Student: The target is a MazF family transcriptional regulator from Pseudonocardiales: MRRGEVWRYRSVIEREGRSPLRLILSADSLIASSSVPTVYGAHFADTDPQSLVAVRVGEFGWANLVEIDRPLRSRLIERVGEATTVEMEQIDNALRATFEL

The starting antibody Fv, numbered sequentially along each chain, is: VH: DVQLQESGPSLVKPSQTLSLTCSVTGDVDSIIGVSWIRKFPGNRLEYMGYVSSGGSTYYNPSLKSRISITRDTSKNQYYLDLNSVTTEDTATYYCANYPISYWGQGTLVTVSA VL: DIVLTQSPATLSVTPGNSVSLSCRASQSIERHLHWYQQKSHESPRLLIKFADELVSGIPSRFSGSGSGTDFTLSINSVETEDFGMYFCQQSHSLPRTFGGGTKLEIK

A model of the two together, with the target as the first chain:
Amino acid sequence: MRRGEVWRYRSVIEREGRSPLRLILSADSLIASSSVPTVYGAHFADTDPQSLVAVRVGEFGWANLVEIDRPLRSRLIERVGEATTVEMEQIDNALRATFEL
Amino acid sequence: DVQLQESGPSLVKPSQTLSLTCSVTGDVDSIIGVSWIRKFPGNRLEYMGYVSSGGSTYYNPSLKSRISITRDTSKNQYYLDLNSVTTEDTATYYCANYPISYWGQGTLVTVSA
Amino acid sequence: DIVLTQSPATLSVTPGNSVSLSCRASQSIERHLHWYQQKSHESPRLLIKFADELVSGIPSRFSGSGSGTDFTLSINSVETEDFGMYFCQQSHSLPRTFGGGTKLEIK
């Protein structure tokens, strides 16, 4: 698991109409730490949220940087792809905007 | 595992609409979307477009407004419509899951007067 | 659109020998390059994803390498079941595009 990968997440409580996908946001060094059972992930929207902090990642939909959660590593069941460097630059910019960094 | 199978007419007249169905069986809950790809005579492959299980679409600009890809998740079926076909649309049409890994068997569609 | 150029167009090989197939992208696609095999009258079969990741169930004689614009599919000790068409496909940019294919045939 590395930053920028797209994973399918099996949530404990299913929400109807929500994408099961997460874009991994945690730094690779934090991901490598075995003492942390979670990582940071962004949710995907199936339709363009028309937001400054939403980024299209291929066919997976729009990674929505106002919808960040901490999925359990054990519930990230399958890597389905990864973002490109250009897409991750856009993600980084959206994160900076979201958090005013 | 997931299985995909294309169905529809094998012969379509020029200017008509080509309509195909992709039926998905097996581990249907693992599908996040379906892509349509066609193979022309001479082995050239073209990515036509995609629809997610949530209804989001992408269409290859080369097909412009001629293409429509839809789905009915209650039936686990995905649909391709290609309008105003010509003999140049003669190809074997495939549906595939996304990310593209499992492909249907393909269906040859001939466009001929 | 990103153009993928495969070479050679046809590759004749005696079973037991090793071969390498080339795929070149018109611009950098990083590692977002995938390899498919298609035998006569069959659907394409994914062999390698993300340049070098062997798909589960694919024989270990298949391997991939490369990044950026230049990619290679290698087959060590070709077996008779390996003859057919090989396509590369990029997932870096929309629309997704395929290479023109390399036909692997018996010498």

All structures and binding changes here are computational predictions, not experimental observations.

What happens with heavy valine 34 to isoleucine, heavy serine 56 to threonine and light histidine 92 to tyrosine?

Tutor: The modelled interface improves, and this variant becomes the parent. Heavy position 34 in CDR-H1 has no steady target contact either way. Heavy Thr56 in CDR-H2 keeps the hydrogen bond to target Asp46's backbone but loses the packing there, and light Tyr92 in CDR-L3 lies against target Thr84 as histidine did. These contacts do not explain the gain.

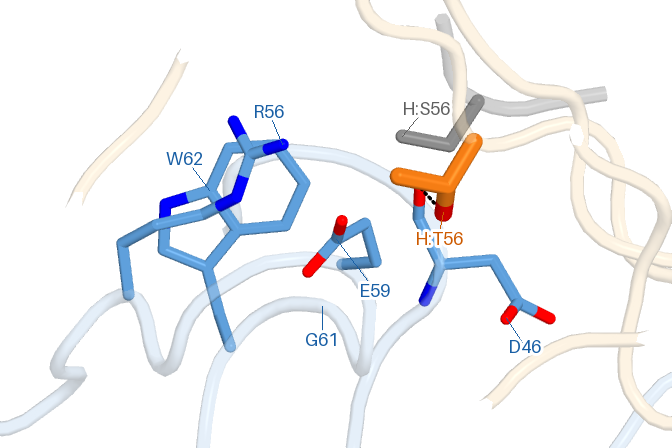
Heavy serine 56 to threonine near target Asp46 and Trp62, with the old side chain gray, the new one orange and target residues blue. In every panel, a dashed line is a polar contact in that particular model; only those that persist from model to model count as bonds in the text.

Student: How about heavy serine 30 to aspartate, light glutamate 30 to tyrosine and light arginine 96 to histidine?

Tutor: Together they are predicted to be very harmful, and no reliable pose emerges. In the parent, light Glu30 in CDR-L1 hydrogen-bonds to the side chain and backbone of target Thr85, in a helix, while light Arg96 forms a salt bridge with target Glu59. Losing either could matter. Heavy Ser30 only grazes target Arg8.

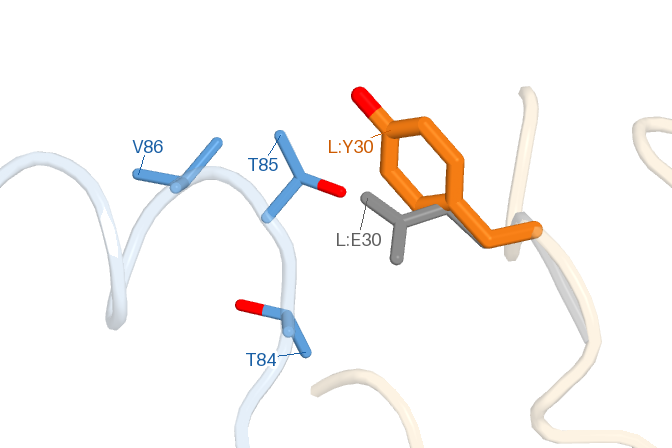
Light glutamate 30 to tyrosine, overlaid on the parent's pose beside target Thr84, Thr85 and Val86.

Student: And heavy tyrosine 50 to leucine with light glutamate 30 to tyrosine?

Tutor: The modelled interface deteriorates sharply, again without a dependable pose. The pair removes both the CDR-H2 ring resting on target Glu59 and the carboxylate bonding to target Thr85, so neither substitution can be blamed alone.

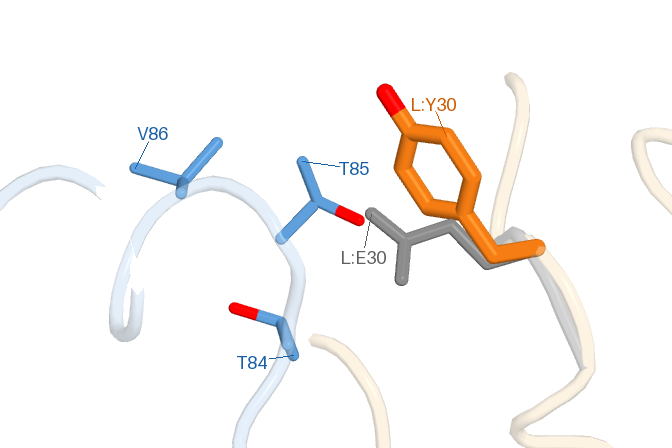
Light glutamate 30 to tyrosine near target Thr85, placed on the parent's pose.

Student: What about heavy tyrosine 50 to histidine and heavy glycine 54 to lysine?

Tutor: That is predicted to be very harmful. Heavy Lys54 reaches target Gly17 and Asp46, where glycine only skimmed Asp46, but the smaller heavy His50 hardly meets target Glu59. Heavy Tyr47 and Tyr98 also lose their hydrogen bonds to that glutamate. Poorer packing around it may outweigh the lysine's added contacts.

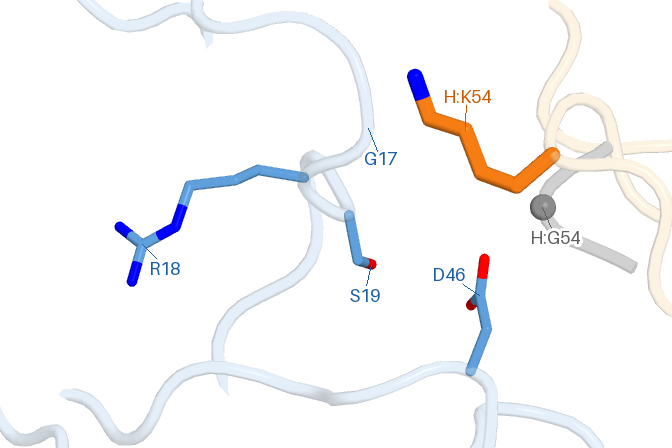
Heavy glycine 54 to lysine beside target Gly17, Arg18, Ser19 and Asp46.

Student: Take heavy tyrosine 50 to aspartate, light phenylalanine 50 to tyrosine and light leucine 94 to alanine.

Tutor: The modelled interface deteriorates. Heavy Asp50 puts a negative charge beside target Glu59, probably repelling it, and light Ala94 loses leucine's packing against target Gly58 and Glu59. Light Tyr50 in CDR-L2 keeps the ring's contacts and adds a hydrogen bond to target Glu82's backbone, which apparently cannot compensate.

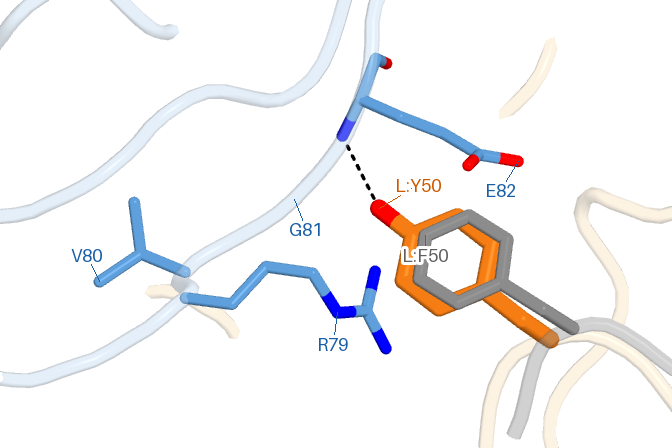
Light phenylalanine 50 to tyrosine alongside target Arg79, Gly81 and Glu82.

Student: What does heavy proline 99 to lysine do alone?

Tutor: It is predicted to be harmful. This CDR-H3 position trades packing against target Val80 for a salt bridge with target Glu78, and neighbouring heavy Tyr98 loses contact with target Glu59. Proline's rigid ring may hold the loop in a shape worth more than the new charge pair.

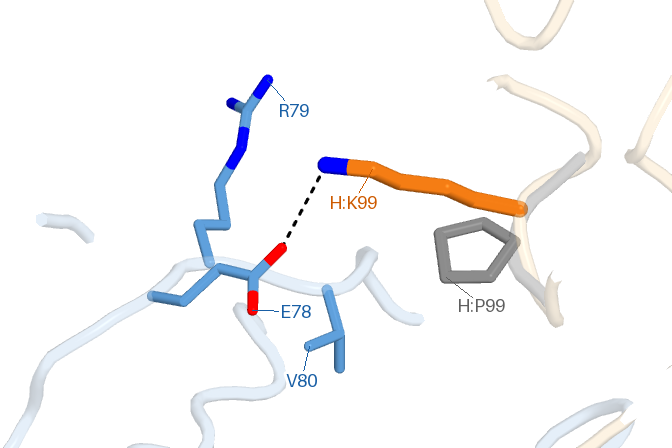
Heavy proline 99 to lysine with target Glu78, Arg79 and Val80.

Student: Consider heavy isoleucine 32 to tryptophan, heavy threonine 56 to aspartate and light histidine 32 to tyrosine.

Tutor: The modelled interface deteriorates greatly, leaving no trustworthy pose. In the parent, heavy Ile32 fits against hydrophobic target Leu21 and Val80, heavy Thr56 bonds to target Asp46's backbone, and light His32 lies against target Glu82 and Thr84. Larger rings might crowd their sites, and the new aspartate might repel target Asp46.

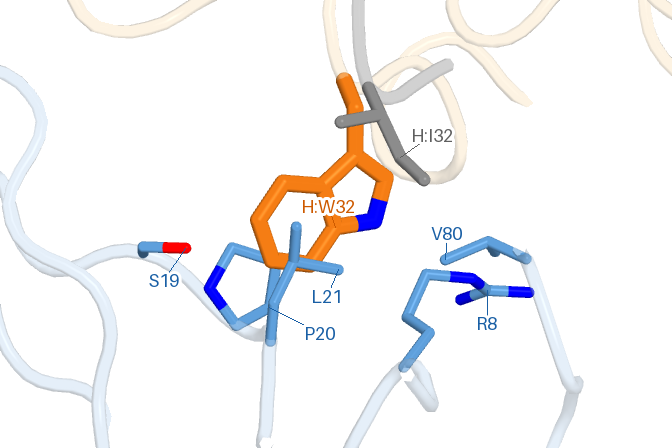
Heavy isoleucine 32 to tryptophan, overlaid on the parent's pose near target Pro20, Leu21 and Val80.

Student: What of heavy tyrosine 50 to histidine, heavy tyrosine 58 to histidine and light leucine 94 to arginine?

Tutor: This set is predicted to be very harmful, and the antibody cannot be placed with confidence. Heavy Tyr58 only brushes target Arg56 in the parent, but heavy Tyr50 and light Leu94 both press against target Glu59. Disturbing both is a plausible cause, even with a positive charge introduced nearby.

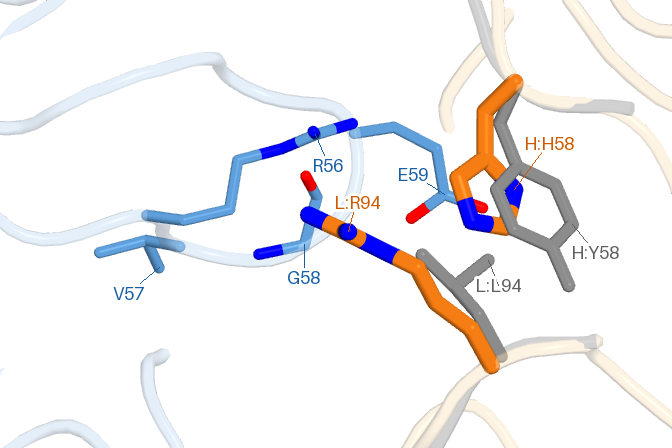
Light leucine 94 to arginine and heavy tyrosine 58 to histidine, placed on the parent's pose near target Arg56, Gly58 and Glu59.

Student: And heavy tyrosine 50 to serine with light histidine 32 to threonine?

Tutor: The modelled interface deteriorates severely. Heavy Ser50 scarcely reaches target Glu59, which loses its hydrogen bonds from heavy Tyr47 and Tyr98. Light Thr32 gives up the contacts with target Glu82 and Thr84. Both side chains seem too short to replace the rings.

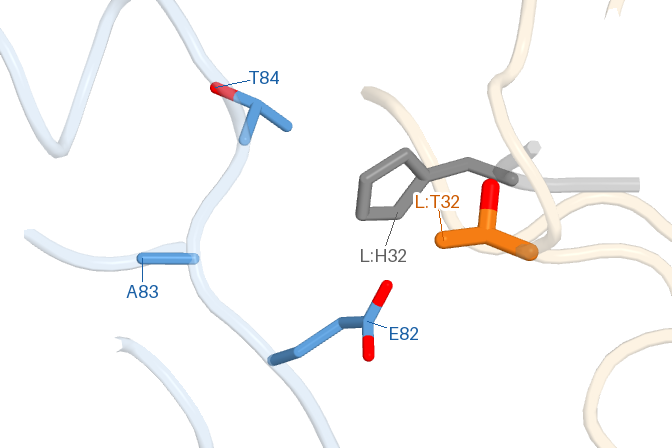
Light histidine 32 to threonine beside target Glu82, Ala83 and Thr84.

Student: How do heavy glycine 54 to alanine, light arginine 31 to methionine and light leucine 94 to isoleucine fare?

Tutor: They are predicted to be very harmful. Heavy Ala54 gains packing against target Asp46, but light Met31 loses the salt bridge to target Glu82, and light Ile94 no longer rests on target Gly58 and Glu59. Isoleucine branches closer to the backbone than leucine, so shape may matter there as well as hydrophobicity.

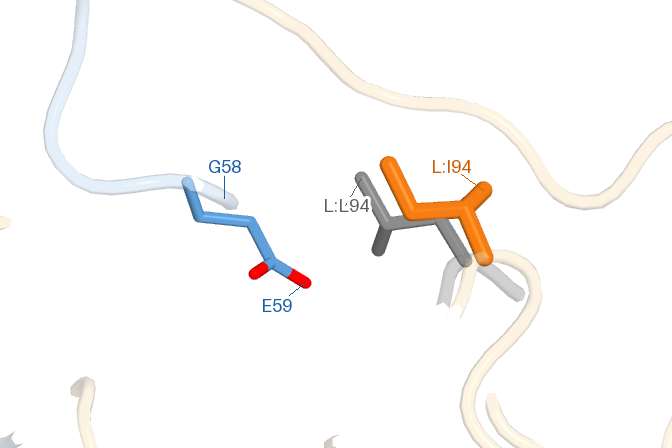
Light leucine 94 to isoleucine near target Gly58 and Glu59.

Student: What about heavy isoleucine 34 to valine and heavy threonine 56 to serine?

Tutor: These reversions are predicted to be harmless, with no gain, so the parent stays. Heavy Val34 still has no steady target contact, and heavy Ser56 keeps the backbone bond to target Asp46 while regaining packing there. This variant differs from the start only by light Tyr92, suggesting that the tyrosine supplies the earlier improvement.

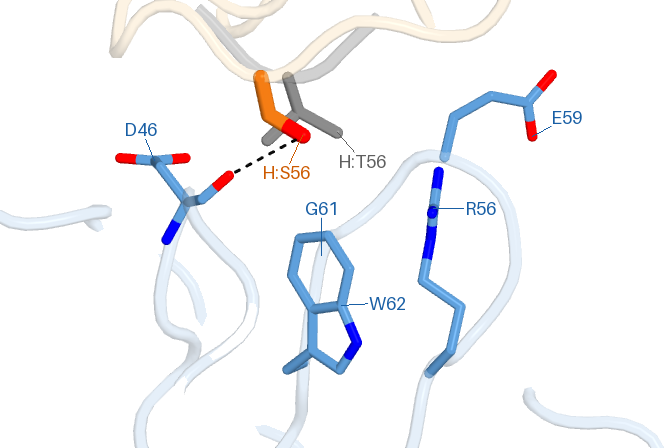
Heavy threonine 56 to serine near target Asp46 and Trp62.

Student: And light phenylalanine 50 to leucine with light glutamate 53 to aspartate?

Tutor: The modelled interface is about as good as before, and the parent is kept. Light Leu50 still covers target Arg79 and Gly81, though not Glu82, and light Asp53 preserves the salt bridge to target Arg79. Heavy Tyr47 and Tyr98 lose their hydrogen bonds to target Glu59 here too, so that loss alone is unlikely to explain the earlier setbacks.

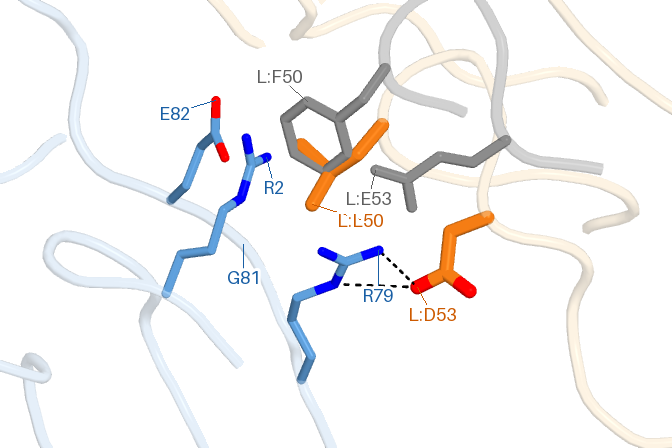
Light phenylalanine 50 to leucine and light glutamate 53 to aspartate beside target Arg79, Gly81 and Glu82.

Student: Take heavy aspartate 29 to threonine, heavy tyrosine 98 to leucine and light glutamate 53 to isoleucine.

Tutor: The combination is predicted to be harmful. Heavy position 29 hardly touches the target either way. Heavy Leu98 in CDR-H3 still meets target Glu59 but loses the hydrogen bond and the packing against target Phe60. Light Ile53 touches target Arg79 without pairing with its charge, one possible source of the cost.

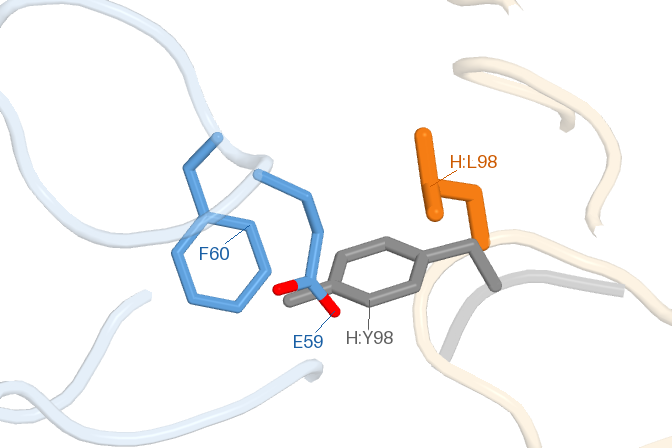
Heavy tyrosine 98 to leucine with target Glu59 and Phe60.

Student: What follows from heavy tyrosine 50 to histidine, heavy tyrosine 98 to phenylalanine and light glutamate 30 to tyrosine?

Tutor: The modelled interface deteriorates drastically, with no reliable pose to inspect. The substitutions alter two parent contacts with target Glu59 and remove the carboxylate facing target Thr85. Heavy His50 and light Tyr30 recur in poor variants, but always alongside other changes.

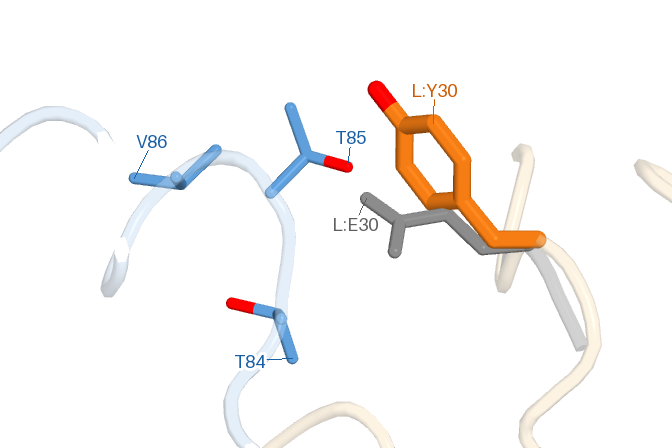
Light glutamate 30 to tyrosine, superimposed on the parent's pose by target Thr84, Thr85 and Val86.

Student: How about heavy tyrosine 98 to methionine and light arginine 31 to histidine?

Tutor: The pair is predicted to be helpful and is carried into the new parent. Light His31 in CDR-L1 replaces the salt bridge to target Glu82 with a hydrogen bond and packing, and removes a positive charge close to target Arg2. Heavy Met98 keeps only the packing against target Glu59, as leucine did. Less repulsion or methionine's flexibility could help, but neither substitution is isolated.

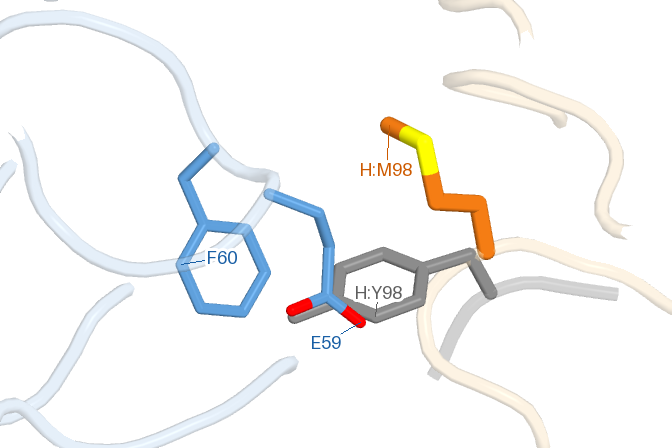
Heavy tyrosine 98 to methionine beside target Glu59 and Phe60.

Student: What does heavy threonine 56 to glycine do?

Tutor: The modelled interface improves, making this the parent. Threonine's bond to target Asp46's backbone and its packing against target Trp62 disappear, and glycine merely grazes target Asp46 and Thr47. However, heavy Ser52 regains a hydrogen bond to target Asp46, and light Leu94 regains contact with target Gly58. Glycine may let CDR-H2 settle so that other residues fit better.

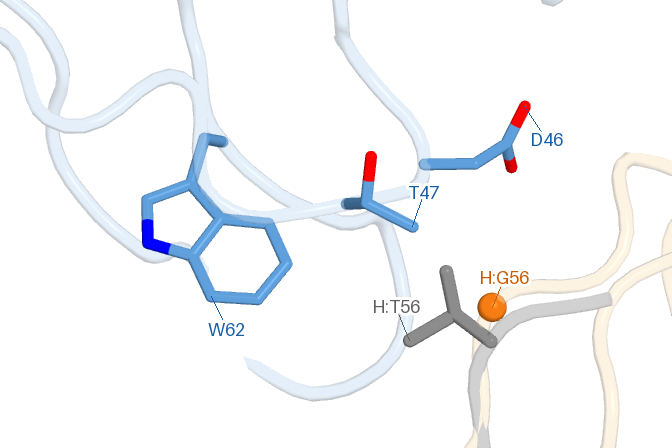
Heavy threonine 56 to glycine near target Asp46, Thr47 and Trp62.

Student: And heavy proline 99 to leucine?

Tutor: That substitution is predicted to be harmful, so proline stays. Leucine keeps the contacts with target Phe60 and Val80 but loses the one with target Glu59. Since lysine also fares worse here, proline's shape and backbone constraint probably matter.

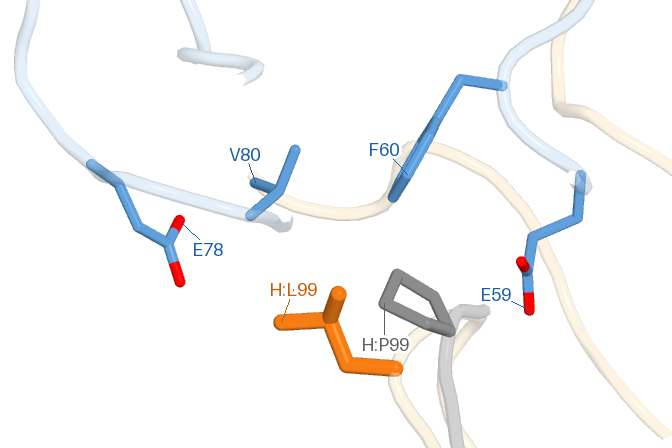
Heavy proline 99 to leucine among target Glu59, Phe60, Glu78 and Val80.

Student: Which design is best overall?

Tutor: The one carrying heavy Ile34, Gly56 and Met98 with light His31 and Tyr92. Its modelled interface is confidently placed and greatly improved over the start. Its sequence is: VH: DVQLQESGPSLVKPSQTLSLTCSVTGDVDSIIGISWIRKFPGNRLEYMGYVSSGGGTYYNPSLKSRISITRDTSKNQYYLDLNSVTTEDTATYYCANMPISYWGQGTLVTVSA VL: DIVLTQSPATLSVTPGNSVSLSCRASQSIEHHLHWYQQKSHESPRLLIKFADELVSGIPSRFSGSGSGTDFTLSINSVETEDFGMYFCQQSYSLPRTFGGGTKLEIK

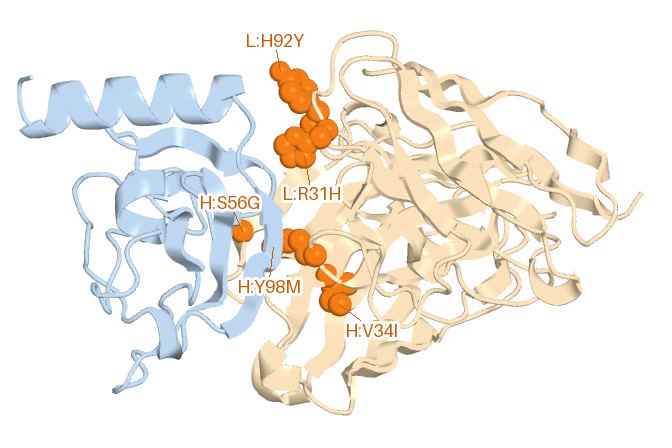
The whole final complex, with the target pale blue, the binder pale orange and side chains that differ from the start as orange spheres.

Student: So what does this target want from a binder?

Tutor: The predictions favor surrounding the target's Glu59 loop with a large ring at heavy Tyr50, a positive charge at light Arg96, and nonpolar packing from heavy Met98 and light Leu94. Compact heavy Ile32 and rigid heavy Pro99 cover the hydrophobic patch of target Leu21, Phe60 and Val80. Near target Asp46, they favor heavy Gly56, with heavy Ser52 supplying the hydrogen bond.

Along the target's stretch from Arg79 to Thr85, they favor an acid at light 53 for Arg79, a hydrophobic side chain at light 50 over Gly81, and a hydrogen-bonding partner at light 31 for Glu82. The rings of light His32 and Tyr92 meet target Thr84, and light Glu30 bonds to target Thr85.

The predictions most directly disfavor swapping heavy Pro99 for lysine or leucine. From combined substitutions only, they also argue against shrinking heavy Tyr50, enlarging heavy Ile32, putting tyrosine at light 30, or replacing light His32 or Leu94.